Nanobody design against ferrous iron transport protein A

An isoleucine on a strand of Ruminobacter ferrous iron transport protein A lies at the centre of this site, where three hydrophobic residues of the starting nanobody meet it.

Target sequence: MILKDMKVGQRGRIIKLHSEGTYNRRLCEMGFIPGTEFTVTHCAPLGSPMAIAVRGYEIIVGIDDARKVEVETI

Starting nanobody: QVQLVESGGGLVQAGGSLRLSCAASGRTSSITAFGWFRQAPGKEREIVGAIVWALDPPYYADSVRGRVTISRDYAQNTVYLQMNSLKPEDTAVYYCAAVAGSESFNINDPNDYDYWGQGTQVTVSS

Predicted starting complex, target first:
């Protein structure tokens, strides 16, 4: 499933990202790497932006990124 | 171009309160979030809290949770940081910062913020 479709309070694990150059590097630097666990903490009424908690950080995820991150619920 | 100006800092006794203001001017329509950061002597700049336009409620760091409130005045393009029950360890320079655009960002990372004020000193005496 993709990150965009997760709901507030769900826990997940990152499976896969798109591998587009600089864009993918920025996501990896923020902690979007395969195997990373996260919790969805907030979601705007229209589904974007959304917030996730990762290793003590709070990441605000824009719609383009939320569509490109494959995840699983845990 | 966006300019941020902080005000409201000063000297206060432990247990007291202060309200900081951050006035934004310029091309503010692209701003999607404001963050309050602080830097104590000899320490790295750390998040205090942030308000993201589309999300509720504001984010607060654990070290200040329950003692601070972030609010905004859309008519004046101003964001406030209300601090209560102040402690000597809250002594720091407080900075307002803003994020522009819709890209993903880490609330906690100062390097993800596009615009910064010059800071206002808060000193809490015991």
């Amino acid at each position: 499933m993709i990150l965009k479709d997760m709901k507030v309070g769900q826990r997940g694990r990152i499976i896969k990202l798109h591998s587009e150059g600089t864009y993918n590097r920025r996501l990896c630097e923020m902690g979007f790497i395969p195997g990373t666990e996260f919790t969805v903490t907030h979601c705007a009424p229209l589904g974007s932006p959304m917030a996730i908690a990762v290793r003590g950080y709070e990441i605000i995820v824009g719609i383009d990124d939320a569509r490109k991150v494959e995840v699983e619920t845990i | 171009q966006v300019q941020l100006v902080e005000s409201g800092g000063g000297l206060v006794q432990a247990g007291g309160s202060l309200r900081l203001s951050c006035a934004a001017s310029g091309r503010t329509s692209s701003i999607t979030a404001f963050g309050w950061f602080r830097q104590a002597p000899g320490k790295e700049r750390e998040i205090v809290g942030a308000i993201v336009w589309a999300l509720d409620p504001p984010y607060y760091a654990d070290s200040v949770r329950g003692r601070v409130t972030i609010s905004r005045d859309y008519a004046q393009n101003t964001v406030y940081l209300q601090m209560n029950s102040l402690k000597p360890e809250d002594t720091a320079v407080y900075y307002c910062a803003a994020v522009a655009g819709s890209e993903s960002f880490n609330i906690n990372d100062p390097n993800d913020y596009d615009y910064w004020g010059q800071g206002t000193q808060v000193t809490v005496s015991s």

This residue, target Ile60, lies against binder Val52 from the CDR2 loop and Phe105 and Ile107 from CDR3. The CDR3 backbone pairs with the same strand, while CDR2 covers a patch around target His42 and Pro49. All structures and shifts in binding described here are computed, and none has been checked by experiment. Numbering is sequential along each chain and follows no antibody scheme. Each trial changes binder residues in the working design, the best nanobody so far, and is judged against it.

Trial 1. Ser102Arg, Phe105Asp and Asp112Asn alter CDR3. Phe105 rests on target Ile60 and shares a backbone hydrogen bond with it, while Ser102 grazes target Gly62 and Asp112 grazes target Arg26 and Met30. Predicted binding is much weaker, and the nanobody cannot be placed reliably. A charge beside hydrophobic Ile60 is a plausible cause, though the changes are not separated.

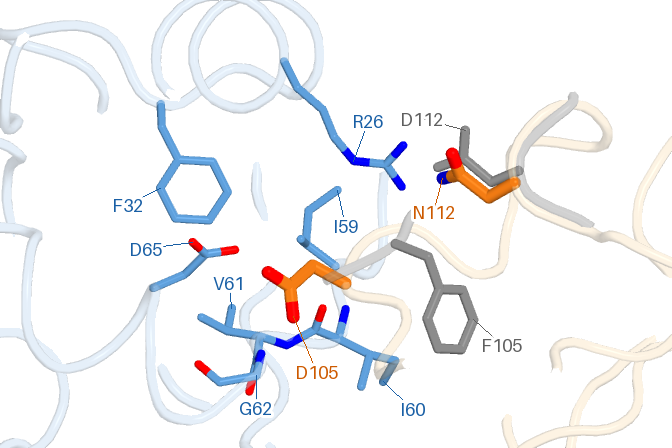
Phe105Asp and Asp112Asn are laid onto the earlier pose near target Arg26 and Ile60, with old side chains gray, new ones orange and target residues blue. These views use one predicted model apiece and draw its polar contacts as dashes; the discussion ignores those that don't recur across predictions.

Trial 2. Leu55Trp, Asp56His, Asn106Ile and Ile107His span both loops. Leu55 covers target His42, Cys43, Ala44 and Pro49, and Asp56 brushes that histidine. Asn106 and Ile107 line target Tyr57 through Ile60. The set is predicted to diminish binding. Trp55 adds target Ala51 and His56 hydrogen-bonds to target Glu58, but the pose shifts and His107 loses steady contact, including the backbone bond to Glu58. Disrupted strand pairing may outweigh the gains.

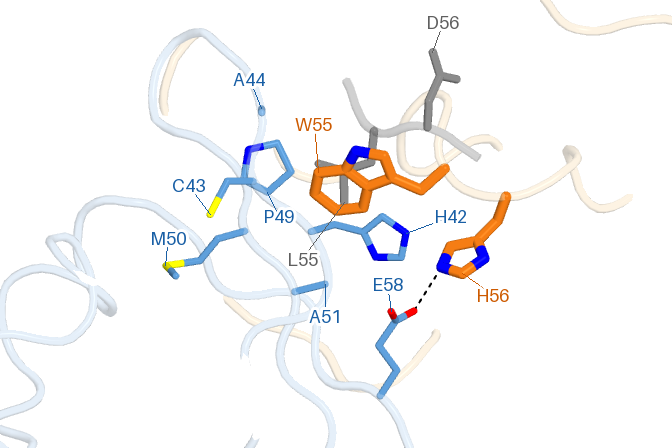
Leu55Trp and Asp56His appear with target His42, Pro49, Ala51 and Glu58.

Trial 3. Phe105Leu alone replaces the ring lying on target Ile60. Predicted binding is far weaker, with no dependable pose. Hydrophobicity alone is apparently insufficient here, and the shorter, branched leucine may lack the necessary reach or shape.

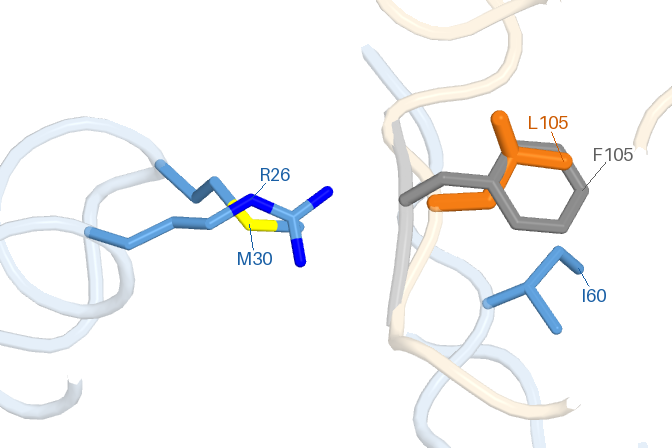
Phe105Leu is shown with target Arg26, Met30 and Ile60.

Trial 4. Pro57Ser and Ser102Asn replace residues that skim target His42 and Gly62, respectively. Asn108Val replaces one that touches target Tyr57 and hydrogen-bonds to the target's Glu58 backbone. Predicted binding is about the same. Ser57 settles against His42 and Val108 keeps the tyrosine contact without the hydrogen bond, suggesting that this bond is dispensable.

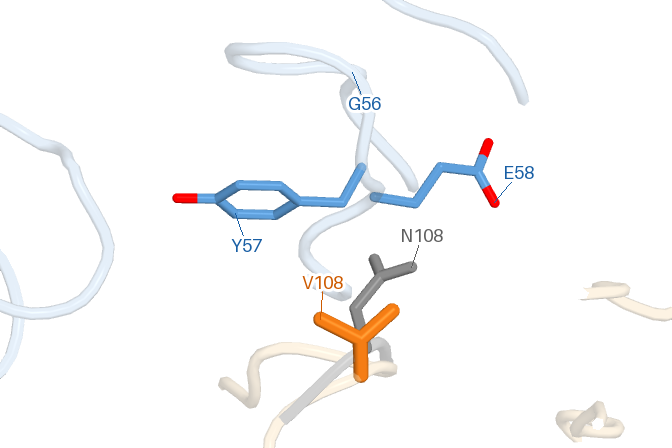
Asn108Val appears beside target Gly56, Tyr57 and Glu58.

Trial 5. Ile107Met changes a residue that lies against target Glu58 and Ile60 and pairs with the Glu58 backbone. Predicted binding holds steady. Methionine preserves all these contacts, so the position seems to accept more than one aliphatic shape.

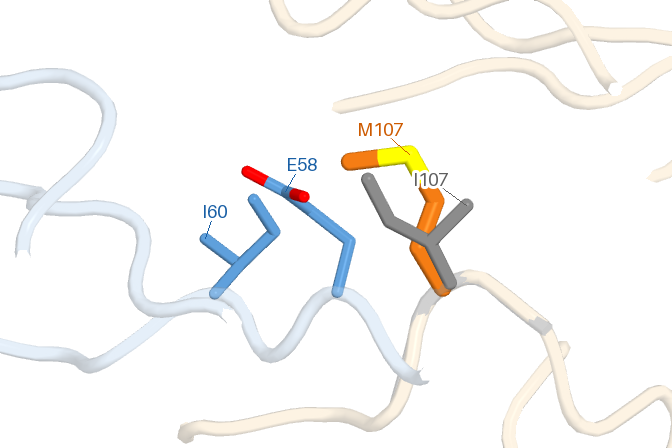
Ile107Met is shown with target Glu58 and Ile60.

Trial 6. Pro57Ser, Phe105Met and Asn106Arg come together. Pro57 grazes target His42, Phe105 sits on target Ile60, and Asn106 meets target Tyr57 and Ile59. Predicted binding is essentially unchanged. Ser57 hydrogen-bonds to His42, and Arg106 reaches target Met30 but approaches the like charge of target Arg26. Met105 retains the packing and backbone bond, perhaps because its flexible chain fills in for the ring better than leucine does.

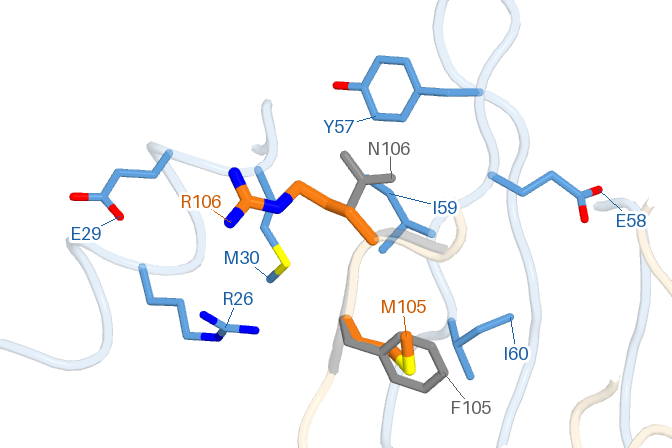
Phe105Met and Asn106Arg appear with target Arg26, Met30 and Ile60.

Trial 7. Trp53Pro replaces a CDR2 residue with no persistent target contact. The change is predicted to boost binding and enters the working design. Pro53 also stays off the target, but binder Glu103 gains a backbone bond with target Gly62, while Asn106 loosens from target Ile59. Proline may favor a useful loop conformation, though its own contacts offer no explanation.

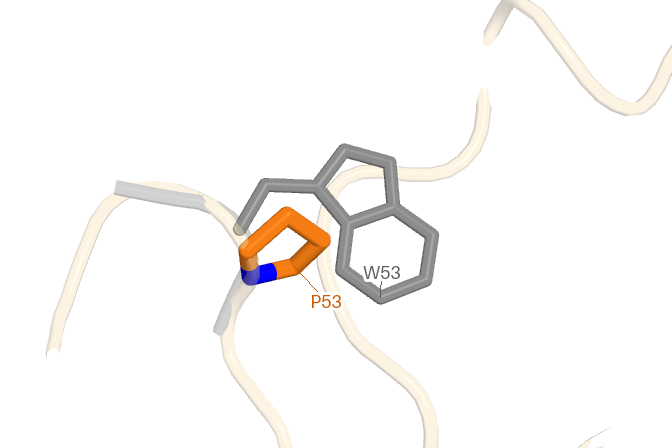
Trp53Pro is shown with no target residue close enough to draw.

Trial 8. Ser104Phe, Asn106Asp and Asp112Lys alter CDR3. Ser104 touches target Met30 and hydrogen-bonds with target Arg26, Gly62 and Asp65. Asn106 only brushes Met30 and the strand, and Asp112 brushes Arg26. Predicted binding is much weaker, and no reliable pose emerges. A bulky ring probably fits poorly into the serine's polar network, although the charge changes may contribute.

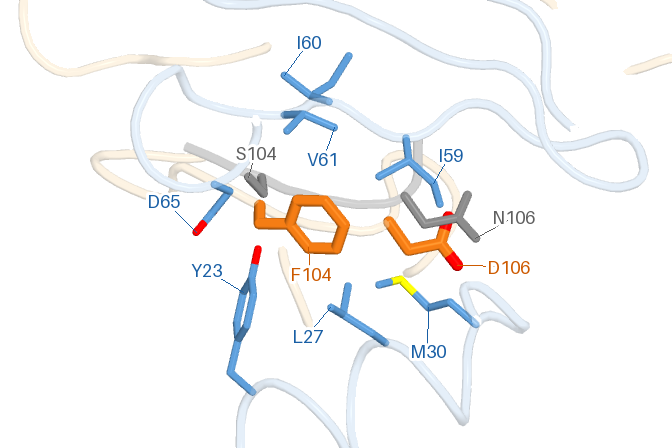
Ser104Phe and Asn106Asp appear among target Met30, Ile59 and Asp65.

Trial 9. Leu55Ala, Asp56Asn, Glu103Gly and Asn108Ala are combined. Leu55 spans the target's His42 patch and Ile60, with Asp56 at the margin. Glu103 pairs with target Gly62, and Asn108 contacts target Tyr57 and Glu58. These changes are predicted to diminish binding sharply. All four replacements make faint contact at most, so lost packing and a more flexible CDR3 are both plausible causes.

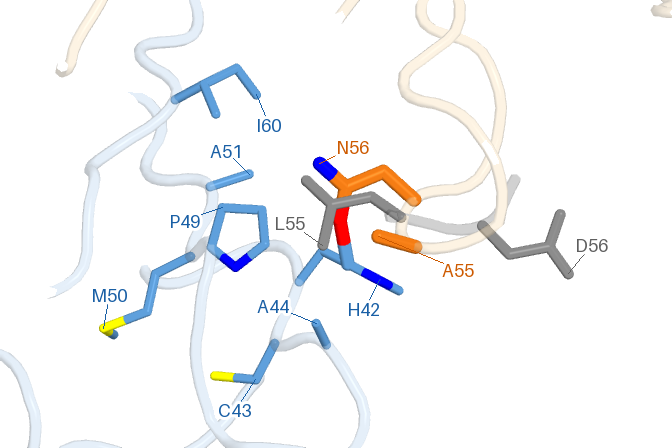
Leu55Ala and Asp56Asn are shown with target His42, Pro49 and Ile60.

Trial 10. Tyr59Asn, Ser104Ala and Phe105Tyr change the tyrosine resting on target Glu58, the serine bonded to target Arg26, Gly62 and Asp65, and the ring on target Ile60. Predicted binding is far weaker. Asn59 hydrogen-bonds to Glu58 and Tyr105 keeps its predecessor's contacts, but Ala104 bonds only through its backbone, to target Tyr23 and Asp65. Binder Glu103 also loses its Gly62 bond. The missing serine hydroxyl may matter, though it is not tested alone.

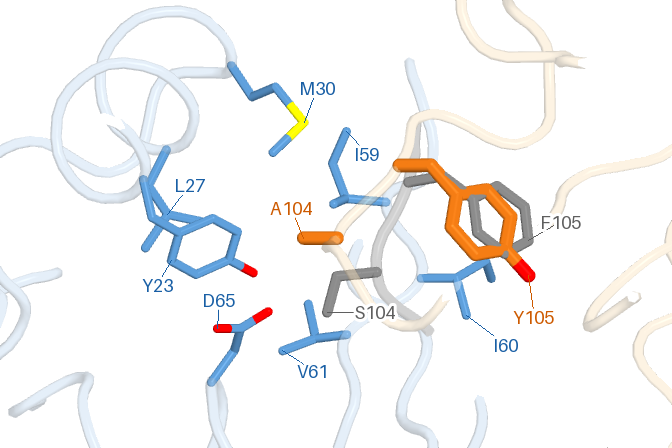
Ser104Ala and Phe105Tyr appear with target Tyr23, Ile60 and Asp65.

Trial 11. The changes are Pro57Leu, Tyr59Asn, Asn106Val and Ile107Tyr. Pro57 and Asn106 make only glancing contacts, whereas binder Tyr59 and Ile107 lie on target Glu58, the latter also on target Ile60. Predicted binding is weaker. Leu57 and Val106 gain packing on target His42 and Met30, respectively, but Tyr107 misses Ile60, and binder Glu103 and Asn108 lose their hydrogen bonds. The larger residue at 107 may unsettle CDR3 along the strand.

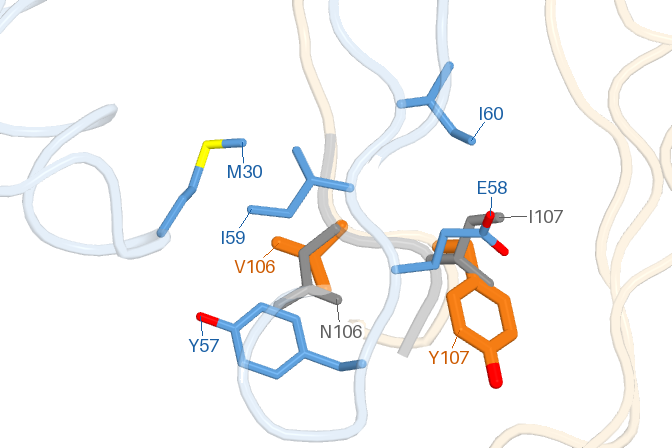
Asn106Val and Ile107Tyr are shown with target Met30, Glu58 and Ile60.

Trial 12. Ser104Thr, Asn106Arg and Ile107Val change the serine bonded to target Arg26, Gly62 and Asp65, the asparagine skimming the strand, and the isoleucine on target Glu58 and Ile60. Predicted binding is stronger, and all three are carried forward. Thr104 keeps the hydrogen bonds and adds target Val61, Arg106 lies along target Met30, Tyr57 and Ile59, and Val107 preserves the isoleucine's contacts. Binder Asn108 and Asp109 also gain contacts. Added packing around an intact polar network probably helps, but no single change can take the credit.

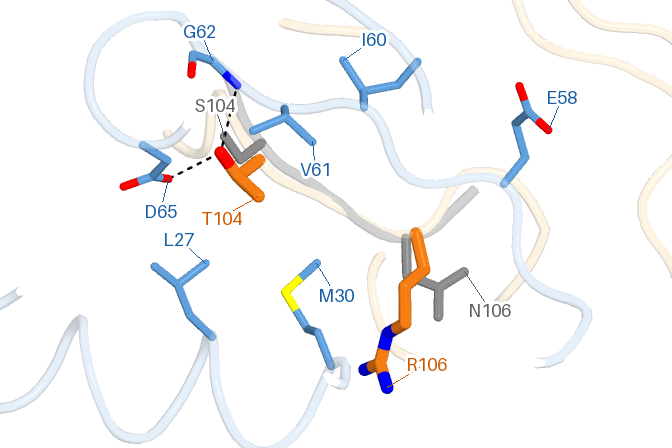
Ser104Thr and Asn106Arg appear with target Met30, Val61, Gly62 and Asp65.

Trial 13. Leu55Glu replaces a leucine that now rests on target Pro49 and Ile60. The substitution is predicted to diminish binding. Glu55 touches and hydrogen-bonds to target His42 but gives up both nonpolar contacts, which the new bond apparently cannot replace.

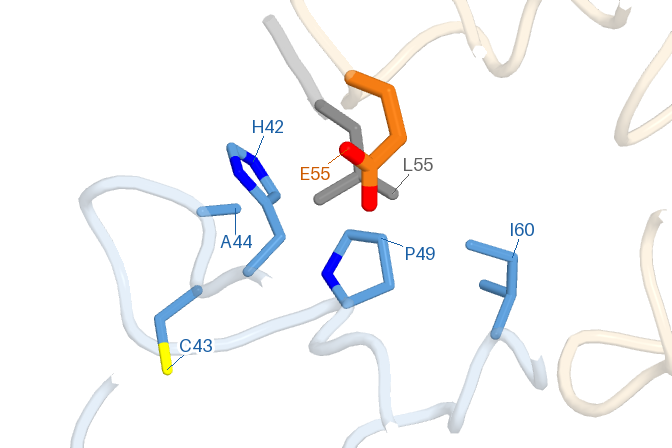
Leu55Glu is shown with target His42, Pro49 and Ile60.

Trial 14. Val52Phe and Phe105Ile change two residues on target Ile60, while Arg106Ile changes the one along target Met30, Tyr57 and Ile59. Predicted binding is much weaker. Both Ile60 contacts persist, but Ile106 lies against target Leu27 and Met30, and binder Thr104 loses target Arg26 and Met30. The altered shapes may seat CDR3 less well against the target helix.

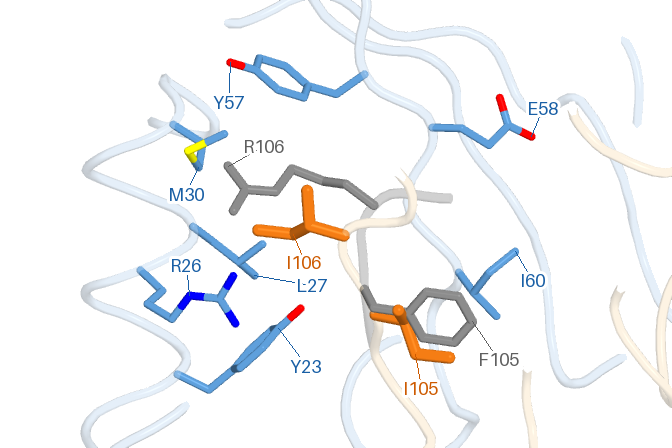
Arg106Ile and Phe105Ile appear with target Leu27, Met30 and Ile60.

Trial 15. Ile31Thr changes a CDR1 residue that has no lasting contact with the target. Predicted binding stays level. Threonine makes none either, which probably explains the tolerance.

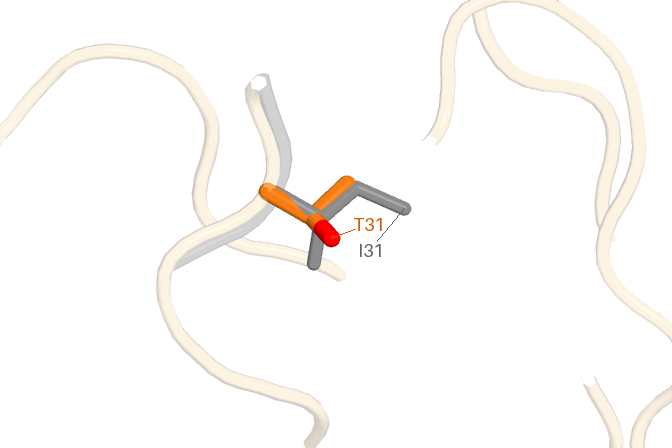
Ile31Thr is shown with no target residue within drawing range.

Trial 16. Asn108Gly removes a side chain that touches target Tyr57 and hydrogen-bonds to the backbone of target Gly56 and Glu58. Predicted binding is about the same. Gly108 merely grazes Glu58, and binder Asp109 leaves the tyrosine, suggesting that these peripheral contacts bring little net benefit.

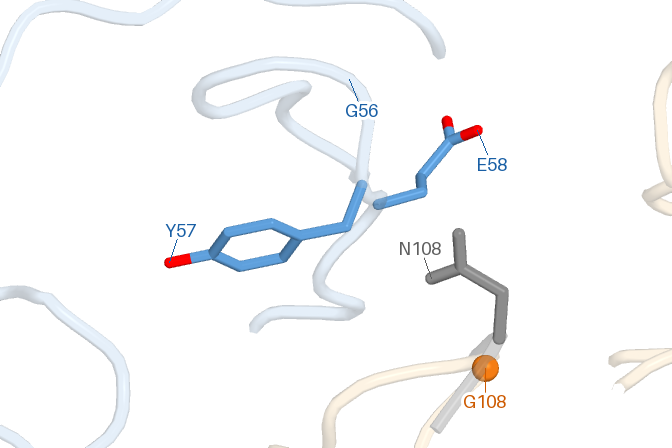
Asn108Gly appears beside target Gly56, Tyr57 and Glu58.

Trial 17. Ile31Thr and Asn108Gly return alongside Pro57Thr and Gly101Leu. Of the old residues, only Asn108 contacts the target consistently, at Gly56 through Glu58. The combination is predicted to boost binding and becomes the working design. Thr57 rests against target His42, while the other three make no steady contact. Since Ile31Thr and Asn108Gly are neutral alone, the gain probably involves Thr57, Leu101 or a joint effect. The contacts do not settle this, as serine and leucine at 57 also reach His42 in variants that bring no gain.

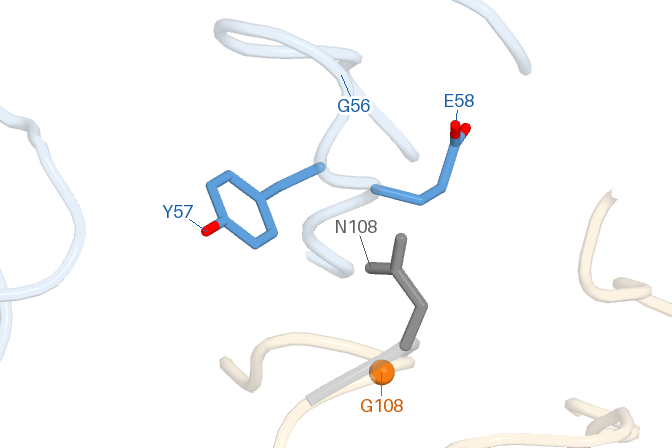
Asn108Gly is shown with target Gly56, Tyr57 and Glu58.

Trial 18. Asp56Gly removes a CDR2 side chain that has no stable target contact. Predicted binding is effectively unchanged, and the working design keeps its aspartate. Gly56 also stays clear of the target, so this side chain seems to contribute little.

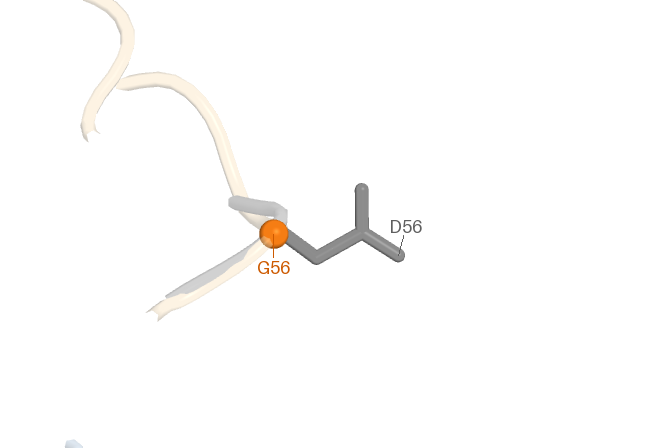
Asp56Gly appears with no target residue near enough to draw.

The best design overall comes from trial 17 and carries Ile31Thr, Trp53Pro, Pro57Thr, Gly101Leu, Ser104Thr, Asn106Arg, Ile107Val and Asn108Gly. Its predicted binding is much stronger than that of the starting nanobody, and its interface is modelled with confidence.

Final nanobody: QVQLVESGGGLVQAGGSLRLSCAASGRTSSTTAFGWFRQAPGKEREIVGAIVPALDTPYYADSVRGRVTISRDYAQNTVYLQMNSLKPEDTAVYYCAAVALSETFRVGDPNDYDYWGQGTQVTVSS

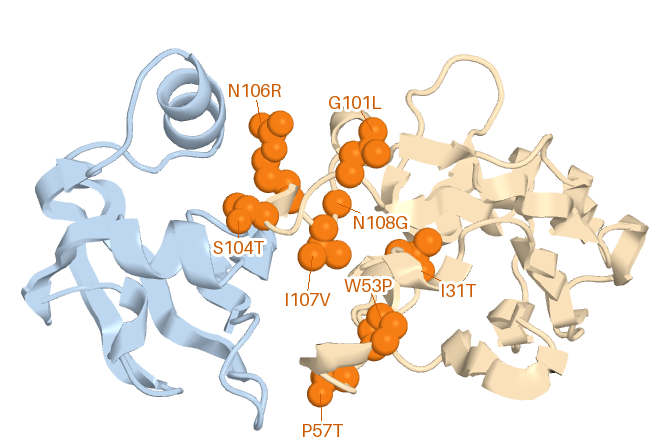
The final complex shows the target in pale blue and the binder in pale orange, with side chains that differ from the start as orange spheres.

The predictions favor a binder whose CDR3 pairs with the target strand, with backbone bonds from binder positions 103, 105 and 107 to target Gly62, Ile60 and Glu58. Position 104 suits a small hydroxyl-bearing residue that bonds to target Gly62 and Asp65, and threonine adds packing on target Val61. Phenylalanine is favored at 105, with methionine tolerated in one combination. Position 107 accepts valine, isoleucine or methionine. Arginine at 106 reaches across target Met30 and Ile59, and binder Asp112 forms a salt bridge with target Arg26 in the final model.

In CDR2, the predictions favor nonpolar cover: Val52 on target Ile60, Ala54 on target Pro49, and Leu55 across the patch that includes target His42. Proline at 53 helps without steady contact, and Thr57 and the CDR3 residue Leu101 belong to a favorable combination. Binder positions 31, 56 and 108 allow some freedom.

The clearest changes to avoid are leucine at 105 and glutamate at 55, each predicted to diminish binding on its own. Combined changes also argue, less directly, against losing the hydroxyl at 104, placing a charge at 105, putting a ring at 107 or shrinking Leu55.